User: An arginine stands at the end of an alanine-rich stretch of helix in this site on a Rhodobacterales carboxymuconolactone decarboxylase family protein.

The target is: MSPAYADNLGRGRDVSERVMPGLEAALAARYDAWLPGFSEWQIGTVYGGVYGRDGADLKTRQIATVAALAVLGDAVRPQMKIHVKAALDLGISPREICEIVMQMALYGGFPAAINALNATLEVFEAEGLEP

The starting 79-residue minibinder is: SEVEEILKGFDLNDPEQAAEGYIKLADEAKDIKSKAAGYRELMKLVKNGEITEKEAMKLAKKHKKSKQAAYYAFHDLLQ

Predicted complex (target, then binder):
Amino acid sequence: MSPAYADNLGRGRDVSERVMPGLEAALAARYDAWLPGFSEWQIGTVYGGVYGRDGADLKTRQIATVAALAVLGDAVRPQMKIHVKAALDLGISPREICEIVMQMALYGGFPAAINALNATLEVFEAEGLEP
Amino acid sequence: SEVEEILKGFDLNDPEQAAEGYIKLADEAKDIKSKAAGYRELMKLVKNGEITEKEAMKLAKKHKKSKQAAYYAFHDLLQ
């Protein structure tokens, strides 16, 4: 068995603090009283067990995540915005993010892509970014 | 304690200073429970009307990590 799987929580904390600093505590604040252990499970599973794998780097993984969320449509707007923010913080340019989101019109349809682009522009405005 | 040290410079009777202290606690505490307490206390100030969501977001945006705290703590509240 791979040693990497055995320490998903530790790796998840390291990775999530690079990608989404403060996420574990925010999840704990919101959910753990109703679902004990939820924050640790989310951090270990998502950031340790998936994003922390060495087969693709974090920038590539966040671009793929943004693209997938753009196809899923406006119902996932909060997740879309969080991952656009993570992509910016990893150094992916606003222009590249927009190009990827627009590209998803080919696979999820034009209305979904426009909704995702609008969500993306909301993040840019919140960050004080200009063209 | 770490919580006491982080909050020491803030007047917790002033809602704006309390909010800044709780944002700092969420950003700087080493312990996840203490960070979570920072987020929860900040959300209580907003829920109780002691500070608005927009004011809390503005304060959170003044700090690099606190901008992300705003995304996590209040993002779904703005839905």

How do they meet?

Reply: All structures and binding changes here are computed predictions, not observations. That arginine, target R30, forms a salt bridge with binder D76. The binder's third helix lies along target E24 to A29, while its fifth sets Y71 against target K85 and Y72 against target M20, G22, L23 and I82.

User: Do the binder mutations H75->Y, D76->F and L78->W favour or disfavour binding?

Reply: They favour predicted binding, and this variant becomes the working design. Position 75 moves from target P78 to K81. F76 trades the salt bridge for packing against target I82, and W78 rests on target R30, where leucine had no stable partner. Aromatic packing may outweigh the lost charge pair, but no single mutation can be credited.

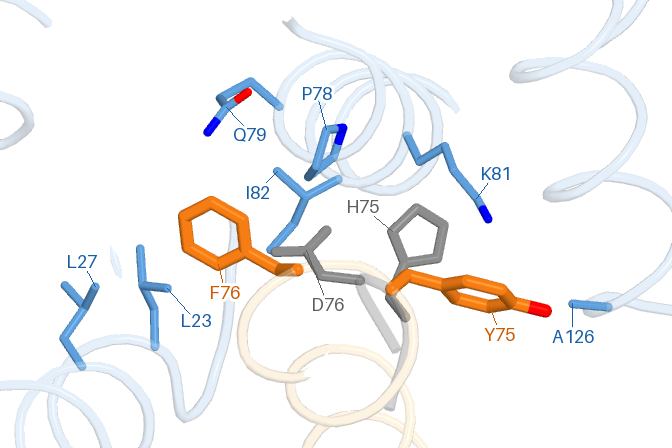
D76->F and H75->Y near target P78, K81 and I82, with old side chains gray, new ones orange and target residues blue. Each close-up shows one of several predicted models, with close polar atoms joined by dashes; the text follows the consensus of the predictions, so the two can differ.

User: Do I32->P, A36->R and Y71->I make the binder less effective?

Reply: Yes, far less by prediction, with no reliable pose. Previously I32 touched target E24 and A25, A36 met target A28 and A29, and Y71 met target K85 and V123. Proline may disturb the helix, and arginine may crowd a close fit.

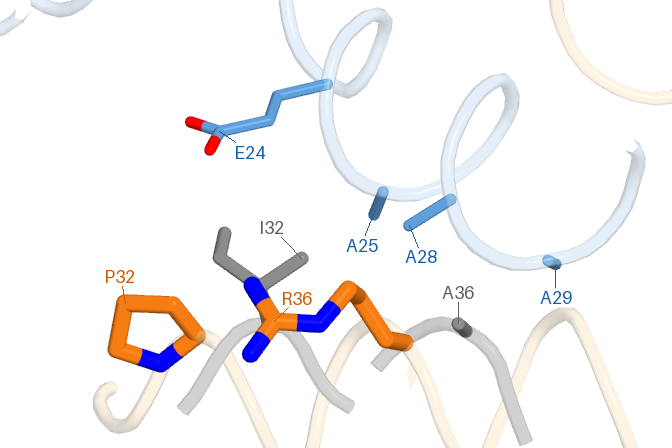
A36->R and I32->P beside target E24, A25, A28 and A29.

User: Are A36->V, Y72->F and L77->R expected to increase affinity?

Reply: No, a large decrease is expected, and the binder's placement becomes uncertain. In the working design, L77 lies against target R30 and makes a backbone hydrogen bond with it. Arginine there could be repelled, though the other mutations may contribute.

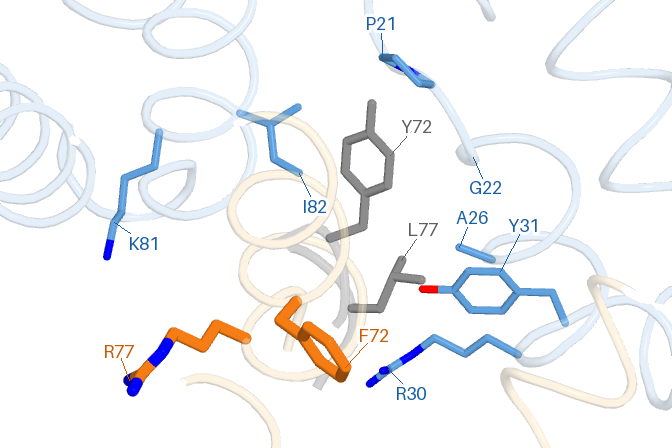
Y72->F and L77->R with target P21, G22, R30 and I82.

User: Do I32->R, Y39->E and Y71->F affect binding?

Reply: They seem to: modelled binding weakens sharply, leaving no dependable complex. Binder Y39 had covered target A25, A26 and A29 and hydrogen-bonded to the backbone of target G22. Glutamate probably suits that nonpolar patch poorly, although its effect is not isolated.

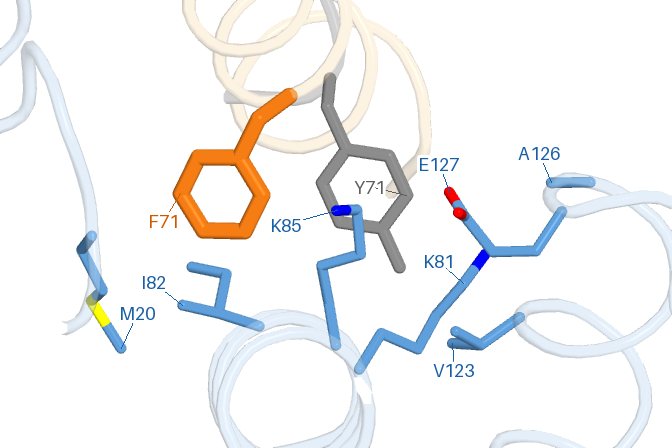
Y71->F among target K85, V123, A126 and E127.

User: Following Q79->F, how does the binder compare with the working design?

Reply: It is predicted to bind worse. The terminal residue leaves target P78 for V46 and a backbone hydrogen bond with target H83. Binder Q68 and F76 also gain contacts with target K85 and R30, respectively, so the contacts do not readily explain the loss.

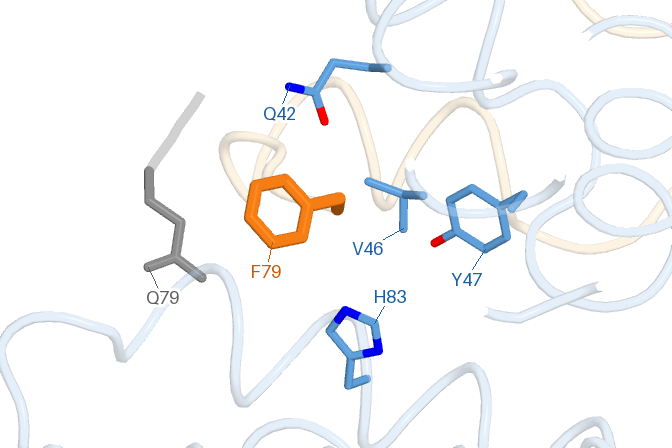
Q79->F with target Q42, V46, Y47 and H83.

User: In what direction, if any, would I32->L, F76->Y and L77->Y move binding?

Reply: Downward, in the prediction. L32 adds target A28, Y76 adds target K81, and Y77 shifts its packing from target R30 to L27 and I82 while keeping the backbone bond. Burying the new hydroxyls might cost more than the wider contact returns.

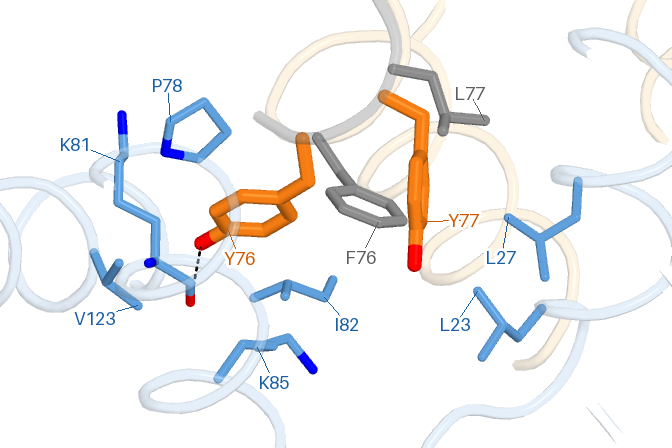
F76->Y and L77->Y near target L27, K81 and I82.

User: Do Y39->R, Y72->E and L77->F render the binder less effective?

Reply: Yes, computed binding is much weaker, without a trustworthy pose. Y72 had nestled against target M20 through L23 and I82, bonding to the backbone of target M20. Exchanging both tyrosines for charged residues plausibly strips away important nonpolar packing.

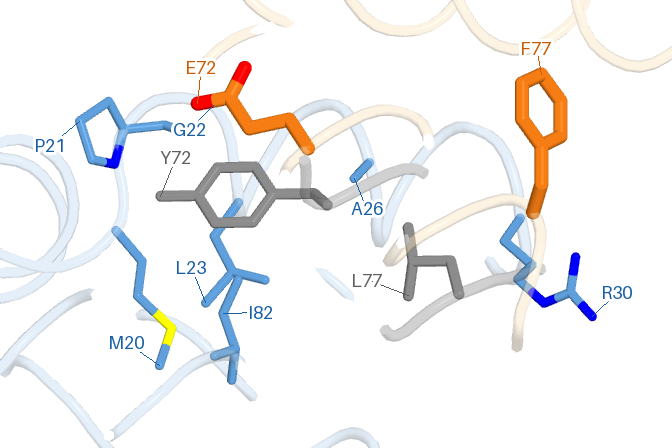
Y72->E and L77->F with target M20, L23, R30 and I82.

User: Should I32->L, Y39->R and Y72->F raise affinity?

Reply: No, a steep fall is expected, and no convincing arrangement emerges. Arginine may be a poor substitute for the Y39 ring over the target's alanines, but the mutations come together.

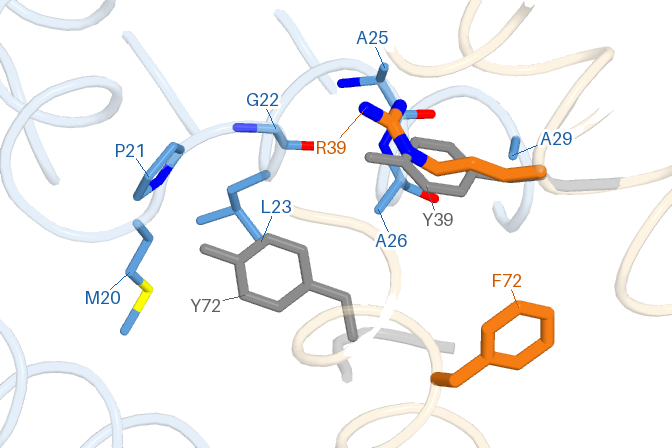
Y39->R and Y72->F overlaid on the earlier pose, near target G22, A25, A26 and A29.

User: Tell me whether R40->I, Y71->D and Q79->W affect binding.

Reply: Apparently so: predicted binding weakens. Position 40 still touches target A29, but W79 loses target P78. D71 replaces ring packing with a salt bridge to target K85, while approaching the like charge of target E127, which may offset the gain. The pose shifts, and binder K61 loses its hydrogen bond to the backbone of target A126.

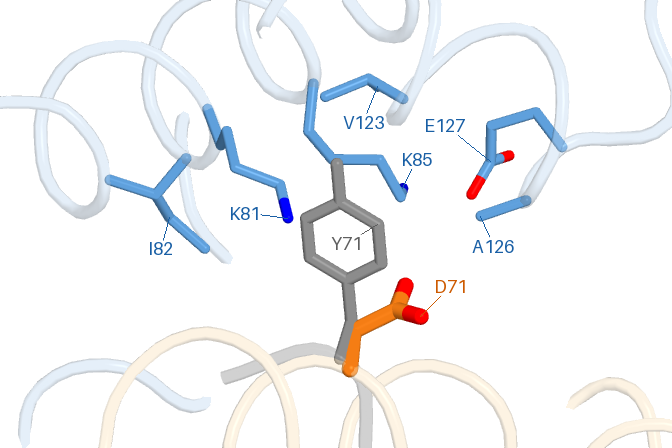
Y71->D beside target K85, V123 and E127.

User: How does Q79->V compare with the working design?

Reply: It binds worse in the model. Valine has no lasting target contact, whereas glutamine rested on target P78. Binder Y75 picks up target P78 and I82, but binder K61 again loses its bond. The shorter, branched side chain may fit this edge less well.

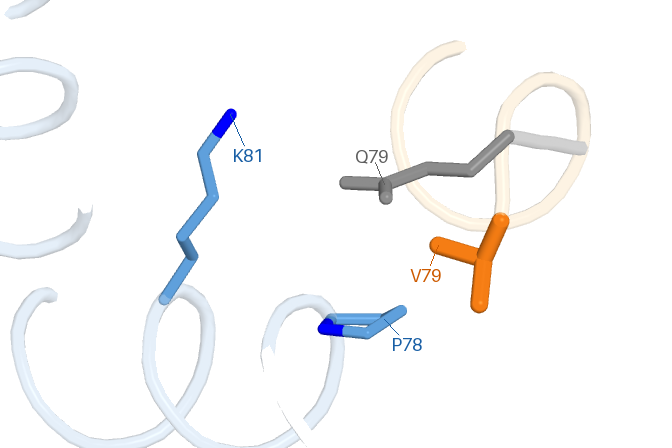
Q79->V near target P78 and K81.

User: Which way, if any, would K35->F, Y72->L and F76->Y move binding?

Reply: Far downward by prediction, with the pose unresolved. K35 had touched target A25, and both Y72 and F76 met target I82. Leucine may fail to reproduce the flat ring's fit against the target loop at M20 to G22.

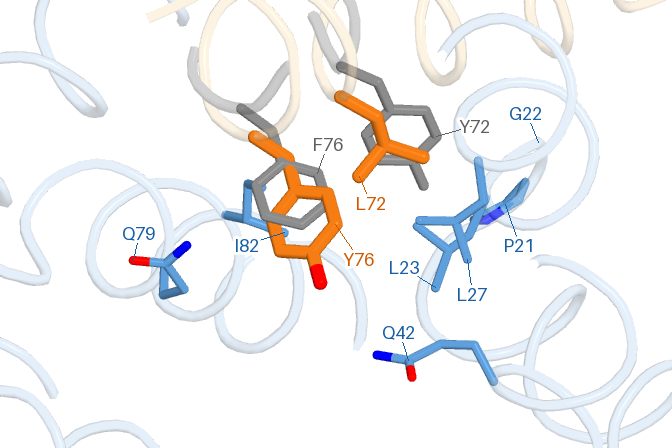
Y72->L and F76->Y with target P21, G22, L23 and I82.

User: Do Y39->R, F76->Y and Q79->N favour or disfavour binding?

Reply: They strongly disfavour computed binding, and the binder cannot be placed reliably. Contacts with the target's alanines, I82 and P78 are all at stake, so the blame cannot be divided.

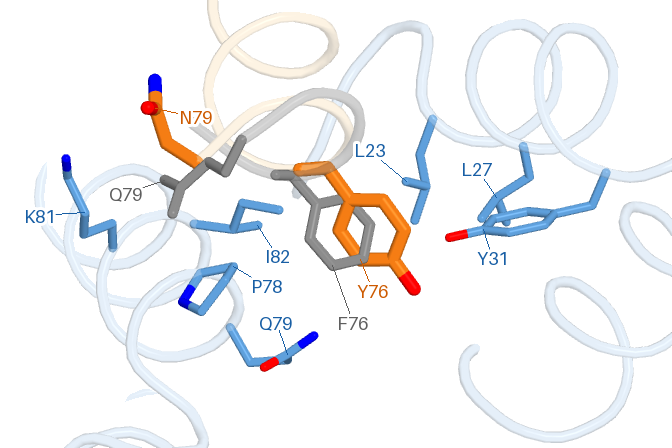
F76->Y and Q79->N near target L23, P78 and I82.

User: Does L77->D make the binder less effective?

Reply: Yes, it is predicted to. Aspartate forms a salt bridge with target R30, but leucine's packing and the backbone hydrogen bond disappear. This suggests that lying against the arginine is worth more here than pairing with its charge.

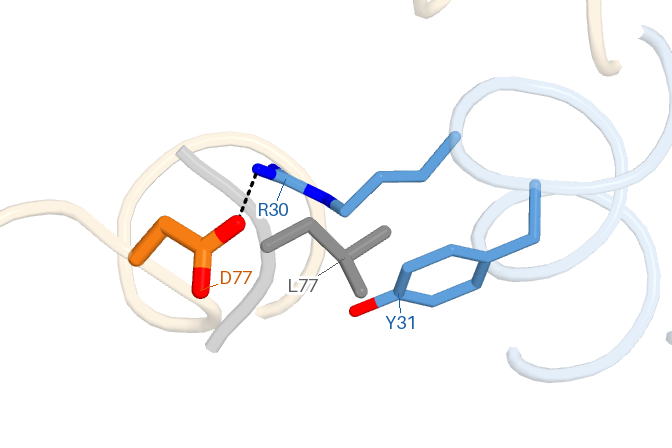
L77->D beside target R30 and Y31.

User: Is Y72->F alone expected to increase affinity?

Reply: No, little change is expected. The ring keeps target M20, G22, L23 and I82, losing the hydrogen bond and its contact with target P21, while binder I32 releases target A25. The hydroxyl therefore looks dispensable, and earlier losses involving this mutation probably depend on its companions. The working design keeps tyrosine.

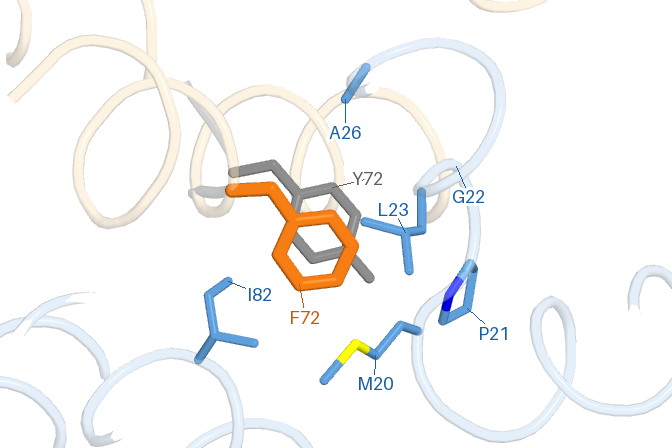
Y72->F among target M20, G22, L23 and I82.

User: Do Y71->R, Y75->H and Q79->V affect binding?

Reply: They seem to: modelled binding weakens. R71 sits near the positive target K81, suggesting repulsion. H75 gives up that lysine and only grazes target P78, which V79 also contacts. The pose shifts, pairing binder K65 with target E17 and breaking binder K61's bond.

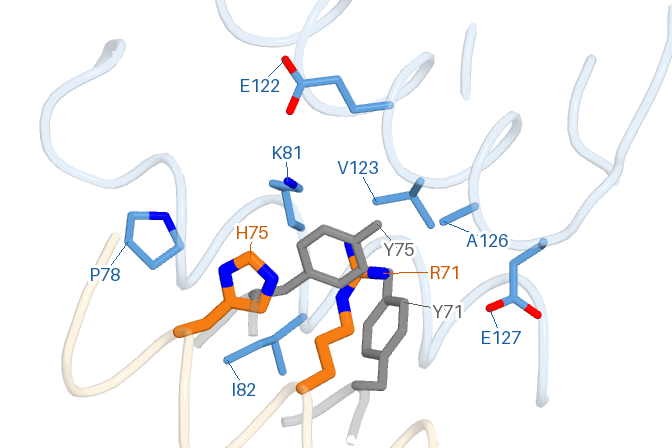
Y71->R and Y75->H with target P78, K81 and V123.

User: Following A69->I, how does the binder compare with the working design?

Reply: It is predicted to bind far better and becomes the working design. Neither alanine nor isoleucine at this fifth-helix position steadily touches the target. Elsewhere, binder Q68 gains a hydrogen bond to target K85, Y71 reaches target A126, and L77 reaches target L27, although binder K61 loses its bond. The larger side chain may adjust how the helix sits, an indirect effect that can only be inferred.

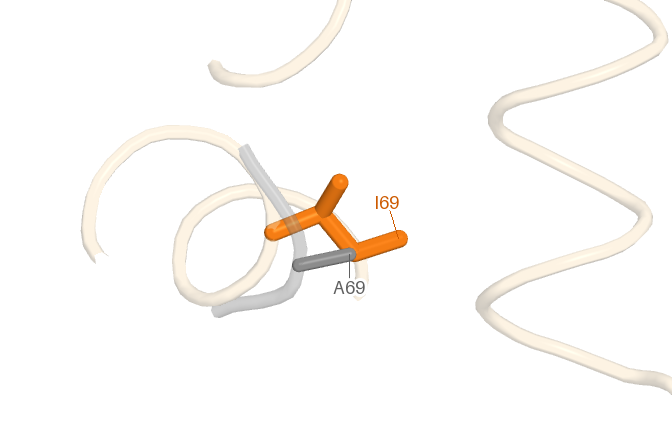
A69->I, with no target residue close enough to be drawn.

User: Which design is best overall?

Reply: The one carrying A69->I, H75->Y, D76->F and L78->W, with a confidently modelled interface and far better predicted binding than the start.

Its sequence is: SEVEEILKGFDLNDPEQAAEGYIKLADEAKDIKSKAAGYRELMKLVKNGEITEKEAMKLAKKHKKSKQIAYYAFYFLWQ

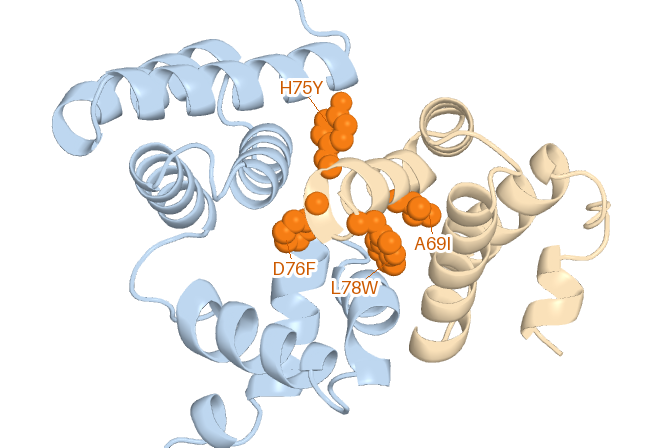
The final complex, with the target pale blue, the binder pale orange and side chains that differ from the start as orange spheres.

User: What does this target want from a binder?

Reply: The predictions favour broad nonpolar and aromatic packing. On the binder's third helix, I32, a small A36 and the Y39 ring cover the target's alanine-rich stretch. On the fifth, tyrosine or phenylalanine at 72 fits target M20 to L23, F76 meets target L23 and I82, and Y71 and Y75 lie along target K85 and K81. Binder L77 and W78 rest against target R30. Single mutations support isoleucine over alanine at 69, leucine over aspartate at 77, and glutamine over valine or phenylalanine at 79.

The predictions disfavour charged residues at binder positions 39, 71, 72 and 77, even when a salt bridge forms, as well as tyrosine at 76. Apart from aspartate at 77, those warnings rest on combined mutations.